# Reading a nanobody interface with alkaline shock protein 23

The surface that this binder covers on alkaline shock protein 23, from Staphylococcaceae, combines a helical face with neighbouring strands and loops. The helical face presents aliphatic side chains beside a serine and a glutamate. The strands and loops offer backbone groups, a phenylalanine and several charged residues.

Target sequence: MAKSIEHFNPNLGNVEIVPEVISVIASIAVSEVKGVEGVFPDFKNSTLDRLGRKNLTKGIKILTEDNEIIIHVYCALNHTVKVSETALKVQKSIHSALNTMLALTPKQINIHITHIEMAKK

Starting nanobody (VHH): EVQLVESGGGLVKPGGSLRLSCAASGFTFSTYFMAWFRQAPGKEREFVSKIGILGTTHYADSVKGRFTISRDNAKNSLYLQMNSLRAEDTAVYYCARRDLVNGWYKYIWGQGTLVTVSS

Predicted complex (target, then binder):
Amino acid sequence: MAKSIEHFNPNLGNVEIVPEVISVIASIAVSEVKGVEGVFPDFKNSTLDRLGRKNLTKGIKILTEDNEIIIHVYCALNHTVKVSETALKVQKSIHSALNTMLALTPKQINIHITHIEMAKK
Amino acid sequence: EVQLVESGGGLVKPGGSLRLSCAASGFTFSTYFMAWFRQAPGKEREFVSKIGILGTTHYADSVKGRFTISRDNAKNSLYLQMNSLRAEDTAVYYCARRDLVNGWYKYIWGQGTLVTVSS
Repeated sequence: MAKSIEHFNPNLGNVEIVPEVISVIASIAVSEVKGVEGVFPDFKNSTLDRLGRKNLTKGIKILTEDNEIIIHVYCALNHTVKVSETALKVQKSIHSALNTMLALTPKQINIHITHIEMAKK
Repeated sequence: EVQLVESGGGLVKPGGSLRLSCAASGFTFSTYFMAWFRQAPGKEREFVSKIGILGTTHYADSVKGRFTISRDNAKNSLYLQMNSLRAEDTAVYYCARRDLVNGWYKYIWGQGTLVTVSS
């Protein structure tokens, strides 16, 4: 459910990071990558229609397994970019943002390319 | 209703400076990715600079080092400081808000402000 921060002072209690915070930061990081043209929900899993899904977290799915964070990103790319190179940039952007802002390292960052934009320039 | 109103354009000599402003209203400014675009006569609108919700900035190569984008969320305002202006910077400059429309990133535009760089 939530991820505890290891740098907390044990005399003051615990600090927890809820998945929605992780989703917001990941969504912002995705949106900053050149060549990413949109984000889309995963329609295969309707149970993700739960509370807390908002425009800022659209296209991001957070899973916790054995106290580890797994991130799924569903996005569209511009037809002019190299898919594998851009997907790596998305992974690096999310990794850097979570590490810098939350001191958090996700176990996996899975990129799902759902659309290619063929817009005329 | 959403409004983006640019100001600060004008005539300036090469090497000069201008500061553009965009007054935003009708929406929660602090939660939107914002950008500046420009359109020179007879050309297509082109990207100039963008600033994210957390303040991360990006610039087109042609303006990097000369232009600085910033935002003031308390004043619902977006800015573009333009230094070392060149003739090729002559254009109508547009403030833009980035929307998410059916999963796609799309921009909505202001009316624009004219910048003329001429000796």

Numbering is sequential along each chain and follows no antibody scheme. Every structure and outcome here comes from computational prediction, without experimental confirmation.

At the start, the binder's Phe33 in CDR1 lies against target Glu32. In CDR2, Ile53 and Leu54 cover target Ile28, and Thr56 hydrogen-bonds to target Glu32. CDR3 reaches target Ser31 through Arg98 and meets the strand from target Glu37 to Val39 through Leu100, Gly103, Trp104 and Tyr105. Each trial is built on, and compared with, the best design so far, called the parent sequence.

## 1. R98Q/N102G

Variant R98Q/N102G has lower predicted target affinity than the parent sequence. In the parent, binder Arg98 hydrogen-bonds to the side chain and backbone of target Ser31, while binder Asn102 grazes target Phe40. Glutamine is shorter than arginine and neutral, and glycine adds flexibility. The variant cannot be placed reliably, and neither substitution can be singled out.

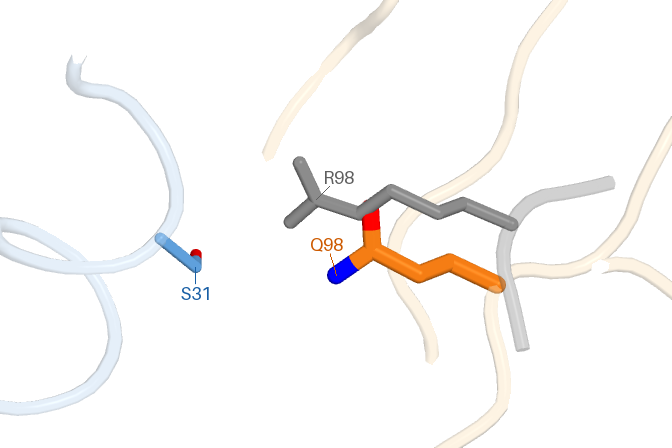
R98Q beside target Ser31, with the old side chain gray, the new one orange and the target blue. Throughout, dashed lines are the polar contacts of just the one model drawn; a bond that most other predictions lack is treated as absent in the text.

## 2. R98W/Y105V

R98W/Y105V is predicted to give a far worse binder. The parent's Tyr105 spreads over target Ser31, Val36, Glu37 and Gly38 and pairs its backbone with that of Glu37. Valine probably cannot cover so broad a patch, while tryptophan puts a bulky ring where binder Arg98 bonds to target Ser31. Either could matter, but the new arrangement is uncertain.

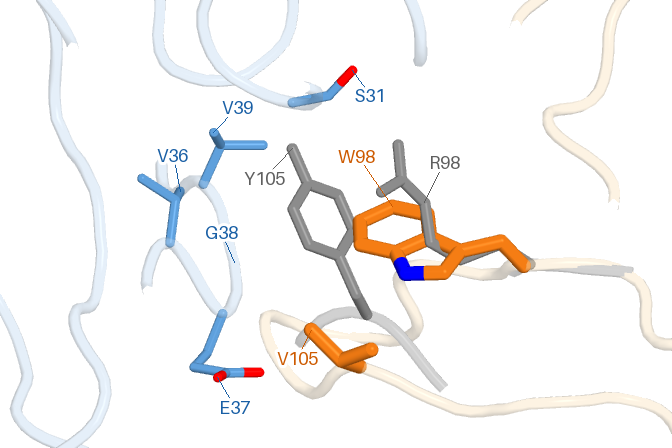
R98W/Y105V laid onto the parent's pose, with target Ser31 and Val36 to Val39.

## 3. R98H/Y105T

With R98H/Y105T in place, predicted binding to the target is much weaker than for the parent sequence. The same binder positions now receive smaller polar residues, and again no dependable complex emerges. Histidine lacks arginine's reach, and threonine offers a hydroxyl without a ring. Losing Tyr105 is a plausible shared cause, although it is not tested alone.

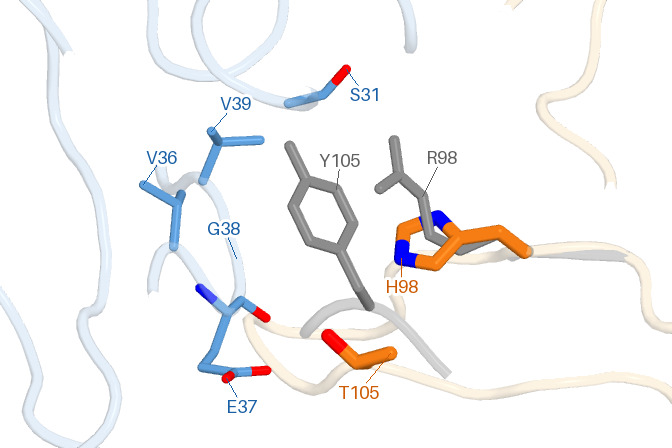
R98H/Y105T laid onto the parent's pose, with target Ser31 and Val36 to Val39.

## 4. T56R/L100V/G103L

Variant T56R/L100V/G103L has far lower computed affinity than the parent sequence. Beforehand, binder Thr56 hydrogen-bonds to target Glu32, binder Leu100 rests against target Val39 and Lys58, and binder Gly103 pairs with the Val39 backbone. Arginine might seem a natural partner for glutamate, but charge pairing also needs suitable geometry. The variant's position is unresolved, so the loss belongs to the combination.

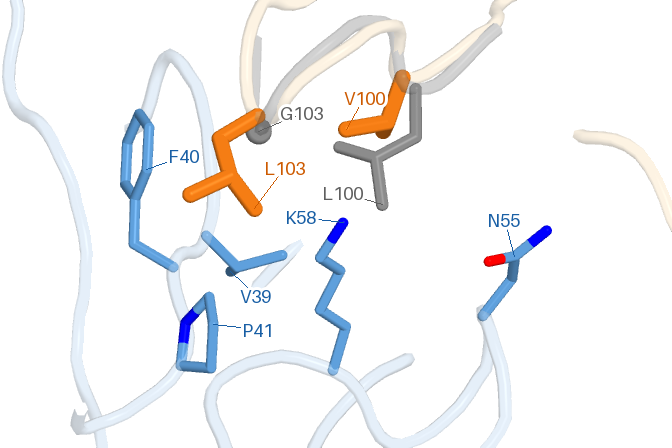
L100V/G103L overlaid on the parent's pose, near target Val39, Phe40, Pro41 and Lys58.

## 5. T31G/F33L/R98Q

T31G/F33L/R98Q brings essentially no change in predicted binding, and the parent is kept. Binder position 31 makes no lasting contact as either residue, and Leu33 leans on target Glu32 as phenylalanine does. Binder Gln98 only brushes target Ser31, giving up arginine's hydrogen bonds. Those bonds seem dispensable here, unless the other substitutions compensate.

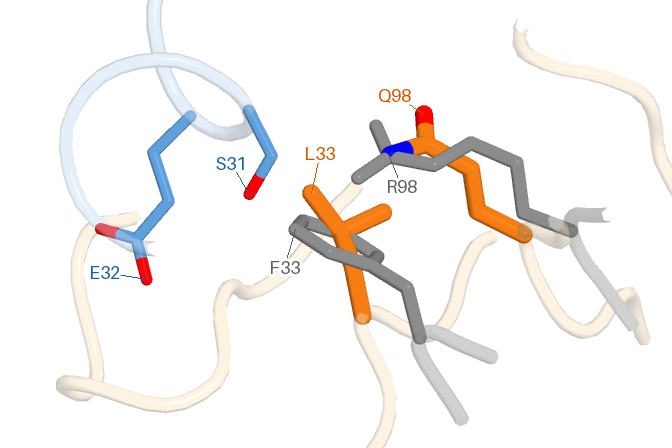
F33L/R98Q beside target Ser31 and Glu32.

## 6. I53F/L100F

With I53F/L100F in place, modelled binding is much weaker than for the parent sequence. Aromatic rings replace binder Ile53, which meets target Ile28, and binder Leu100, which meets target Val39 and Lys58. Both sites stay hydrophobic, so size or shape is the likelier problem. The predicted complex is too uncertain to show which site is responsible.

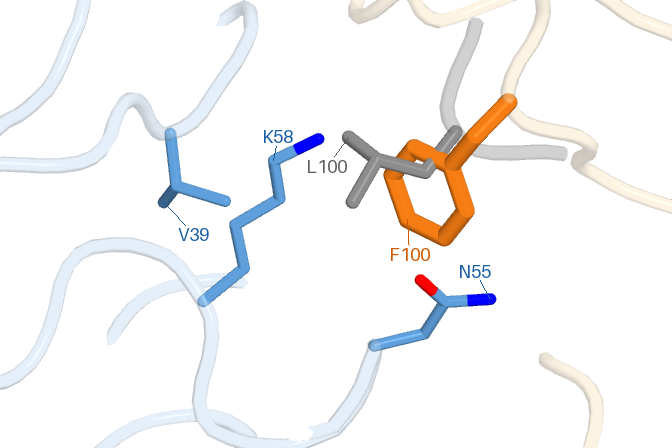
L100F overlaid on the parent's pose, with target Val39, Asn55 and Lys58.

## 7. T31G/I53V

Variant T31G/I53V has higher predicted target affinity and becomes the parent sequence. Binder Val53 keeps the contact with target Ile28 and adds a hydrogen bond from its backbone to target Glu32. Trimming a carbon may let CDR2 settle nearer the carboxylate. Binder Gly31 still has no steady partner, though an indirect contribution cannot be excluded.

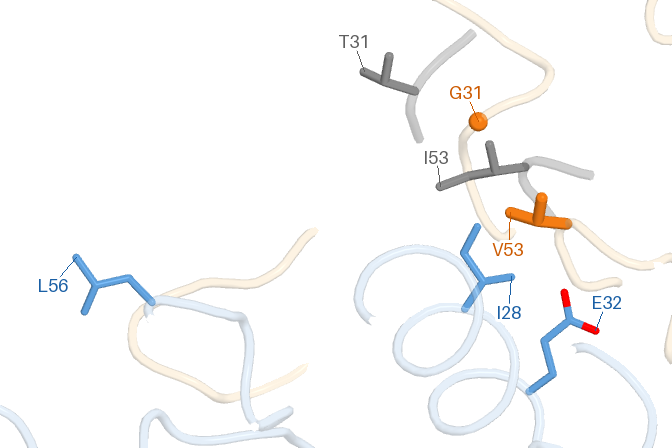
T31G/I53V with target Ile28, Glu32 and Leu56.

## 8. G52Y

G52Y is expected to give a worse binder. The parent's Gly52 makes only glancing contact with target Glu32, but it adjoins the CDR2 backbone that bonds to this glutamate. A tyrosine could crowd that arrangement or reshape the loop. This remains an inference, since the variant has no trustworthy placement.

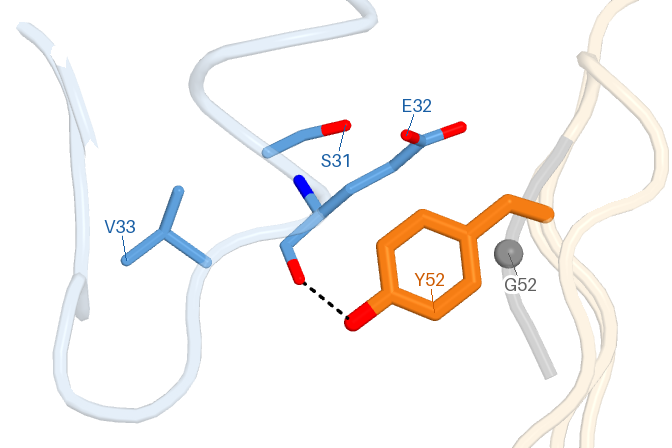
G52Y beside target Ser31, Glu32 and Val33.

## 9. L54H/T56N

With L54H/T56N in place, predicted binding is far weaker than for the parent sequence. Binder Leu54 lies against target Ile28 and Glu32, and both its backbone and binder Thr56 hydrogen-bond to the glutamate. Histidine brings polarity to an aliphatic contact, while asparagine shifts the hydrogen-bond donor. Together they may loosen the hold on the helix, although their contacts cannot be assigned.

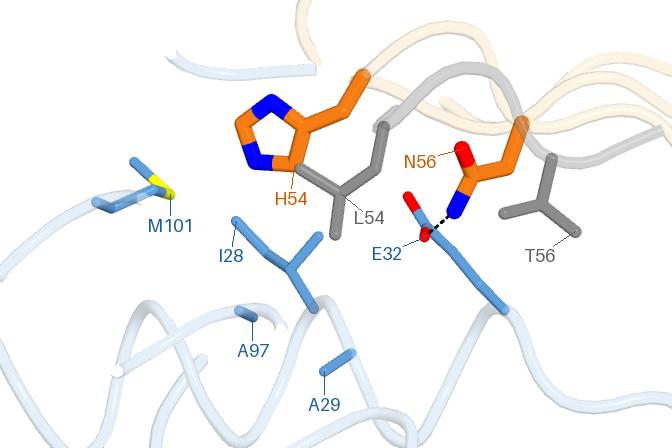
L54H/T56N with target Ile28, Ala29, Glu32, Ala97 and Met101.

## 10. V53Y

Variant V53Y has lower modelled affinity than the parent sequence. Binder Tyr53 still touches target Ile28, but its backbone bond to target Glu32 disappears. Binder Thr56 also loses its bond to that glutamate, and binder Arg98 its packing against target Ser31. The large ring apparently displaces its neighbours, showing how a single substitution can act beyond its own position.

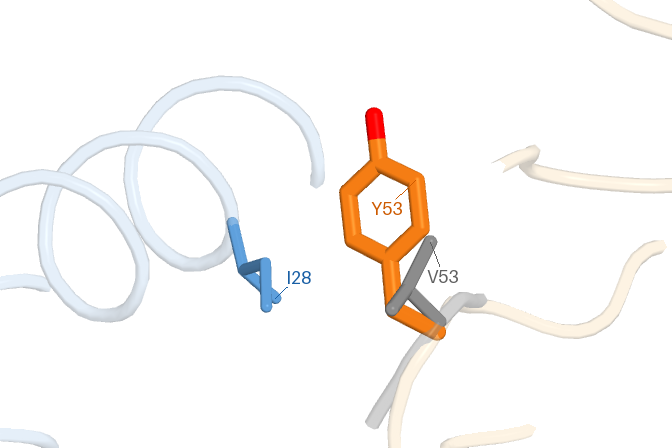
V53Y beside target Ile28, with the old binder laid onto the new pose.

## 11. V53N/G103L/W104H

V53N/G103L/W104H is predicted to give a much worse binder. The parent's Trp104 spans target Glu37, Phe40, Ala76 and Glu117, a surface that histidine probably cannot fill. Asparagine also puts a polar group by target Ile28, and leucine adds bulk where the binder pairs with target Val39. Without a reliable structure or separate variants, these effects remain entangled.

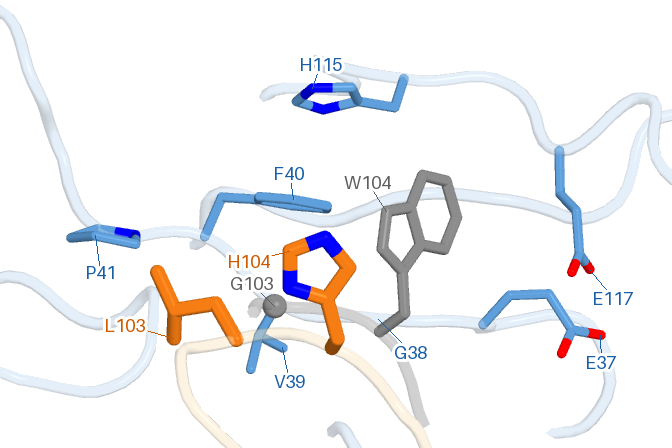
G103L/W104H laid onto the parent's pose, with target Glu37 to Pro41, His115 and Glu117.

## 12. F33N

With F33N in place, predicted binding is far stronger than for the parent sequence, and the substitution is carried forward. Binder Phe33 simply rests against target Ser31 and Glu32, whereas Asn33 hydrogen-bonds to both the side chain and backbone of the serine. Binder Thr56 gains a backbone bond to target Glu32, while binder Arg98 loses its bond to the serine side chain.

Because this substitution comes alone, it earns the credit. A small amide that can both donate and accept hydrogen bonds appears to suit this polar part of the helix better than a hydrophobic group.

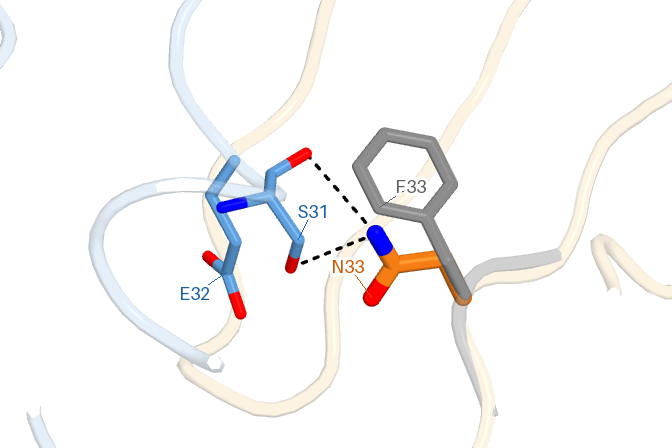
F33N beside target Ser31 and Glu32.

## 13. V53I/L100F

Variant V53I/L100F has far lower computed affinity than the parent sequence. Binder Ile53 retains the contact with target Ile28 and the backbone bond to target Glu32, and binder Phe100 still meets target Val39. The contacts do not explain the drop. Phe100 also features in the large loss of trial 6, which casts suspicion on it without isolating it.

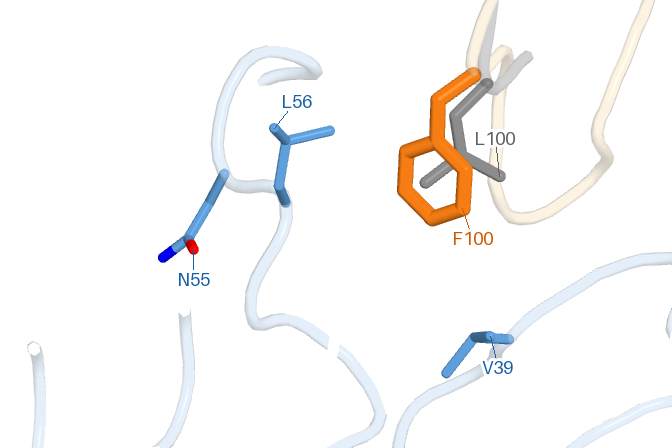
L100F with target Val39, Asn55 and Leu56.

## 14. G52A/V53I/N102G

G52A/V53I/N102G is expected to give a worse binder. Binder Ala52 now presses against target Glu32, while binder Ile53 keeps only its contact with target Ile28, and binder Thr56 lets go of the glutamate entirely. Binder Gly102 skims target Phe40 much as asparagine does. Added bulk in CDR2 is the likeliest explanation, with a methyl contact gained at the expense of hydrogen bonds.

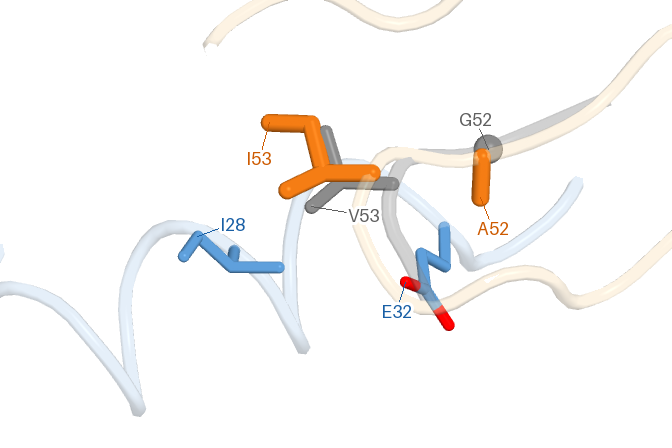
G52A/V53I beside target Ile28 and Glu32.

## 15. T57I/R98Q/G103Y

With T57I/R98Q/G103Y in place, modelled binding is stronger, and all three substitutions enter the parent sequence. Binder Tyr103 preserves the backbone pairing with target Val39 and adds contact with target Phe40 and Pro41, whose rings are good partners for an aromatic side chain. Binder position 57 remains without a steady contact, and Gln98 gives up arginine's bond to the target Ser31 backbone.

Elsewhere, binder Lys50 now bonds to that backbone, binder Leu54 reaches target Ala29, and binder Trp104 loses target His115. The tyrosine is an appealing explanation, but this trial alone cannot apportion the gain.

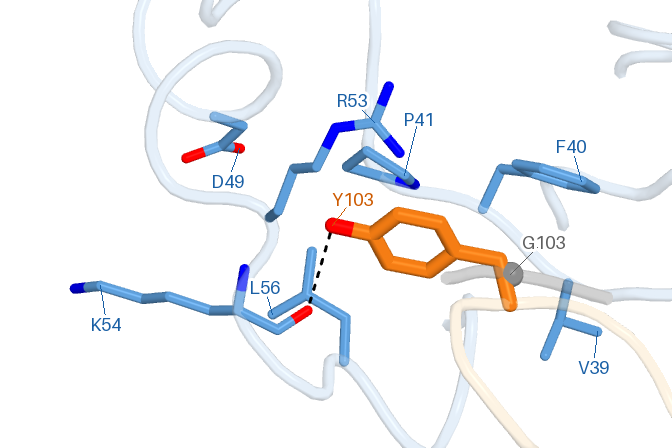
G103Y with target Val39, Phe40, Pro41 and nearby residues.

## 16. V53T/L100I

Variant V53T/L100I has much lower predicted affinity than the parent sequence. Binder Thr53 adds a side-chain hydrogen bond to target Glu32 but leaves target Ile28, and binder Ile100 no longer holds target Val39. Binder Gln98 gains a bond to the target Ser31 backbone. The extra hydrogen bonds apparently cannot repay the lost hydrophobic contacts, even though both substitutions roughly conserve size.

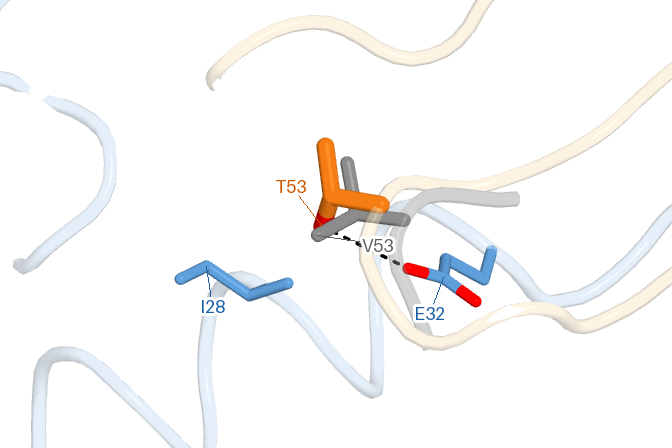
V53T beside target Ile28 and Glu32.

## 17. Y103V

Y103V is predicted to give a worse binder. Binder Val103 keeps the backbone bond to target Val39 and touches both that residue and target Phe40, but it falls short of target Pro41. With the backbone pairing intact, this single substitution suggests that the reach of the tyrosine ring contributes.

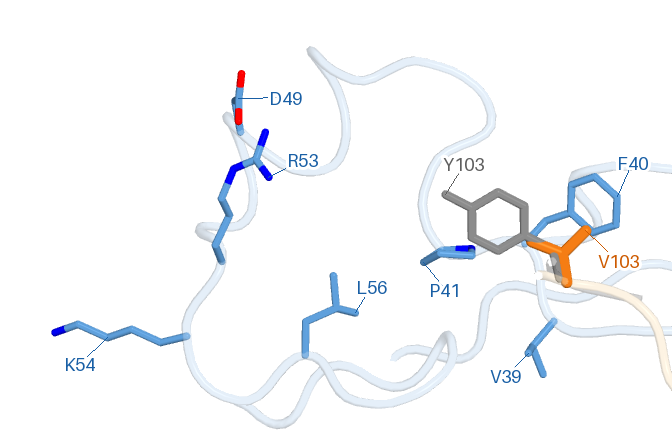
Y103V with target Val39, Phe40, Pro41 and nearby residues.

## 18. V53L/L54I/L100Y

With V53L/L54I/L100Y in place, computed binding is weaker than for the parent sequence. Binder Leu53 keeps valine's contacts, but Ile54 loses target Ile28 and Ala29 while retaining target Glu32. Binder Tyr100 lies against target Val39 and Lys58 and hydrogen-bonds to their backbones. Binder Tyr103 and Tyr105 also gain target Phe43 and Val39, respectively. The loss on the helix may outweigh these additions, although no substitution is isolated.

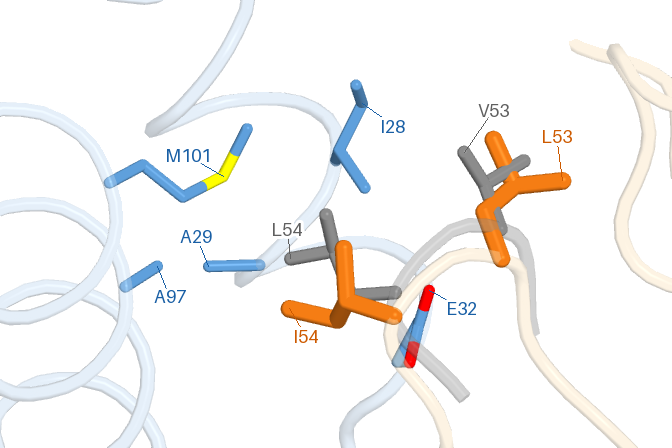
V53L/L54I with target Ile28, Ala29, Glu32, Ala97 and Met101.

## What this target wants from a binder

The best design overall comes from trial 15. It carries T31G/F33N/I53V/T57I/R98Q/G103Y, has a confidently modelled interface and is predicted to bind far better than the start.

Final sequence: EVQLVESGGGLVKPGGSLRLSCAASGFTFSGYNMAWFRQAPGKEREFVSKIGVLGTIHYADSVKGRFTISRDNAKNSLYLQMNSLRAEDTAVYYCARQDLVNYWYKYIWGQGTLVTVSS

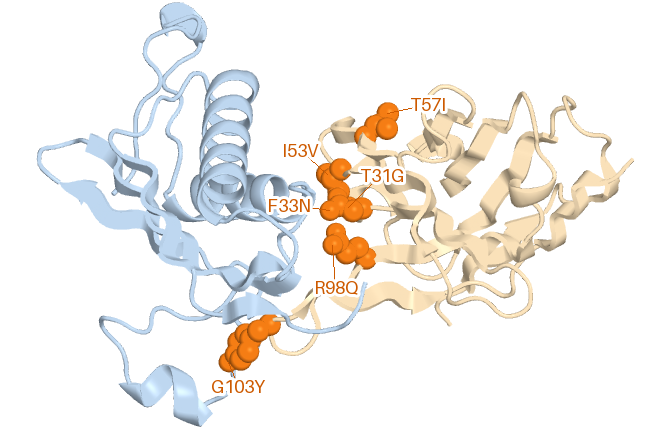
The final complex, with the target pale blue, the binder pale orange and side chains that differ from the start as orange spheres.

On the helix, the predictions favor polar partners for target Ser31 and Glu32. Binder Asn33, the clearest single gain, engages the serine alongside Lys50. A compact CDR2 surrounds the glutamate with Gly52, the backbones of Val53 and Leu54, Thr56 and His58. The aliphatic side chains of binder Val53 and Leu54 cover target Ile28.

Along the strand, they favor backbone pairing with target Glu37 and Val39, supported by large aromatics. Binder Tyr103 covers target Phe40 and Pro41, binder Trp104 reaches target Ala76 and Glu117, and binder Tyr105 bridges strand and helix. Leucine is preferred at binder position 100, against target Val39, while position 98 need not be arginine.

The predictions disfavor tyrosine at binder positions 52 and 53 and valine in place of Tyr103. Combined substitutions also argue, less directly, against polar residues at position 53 and against replacing Leu54, Thr56, Leu100, Trp104 or Tyr105. Added contacts appear most useful when they leave the hold on target Ile28, Glu32 and Val39 intact.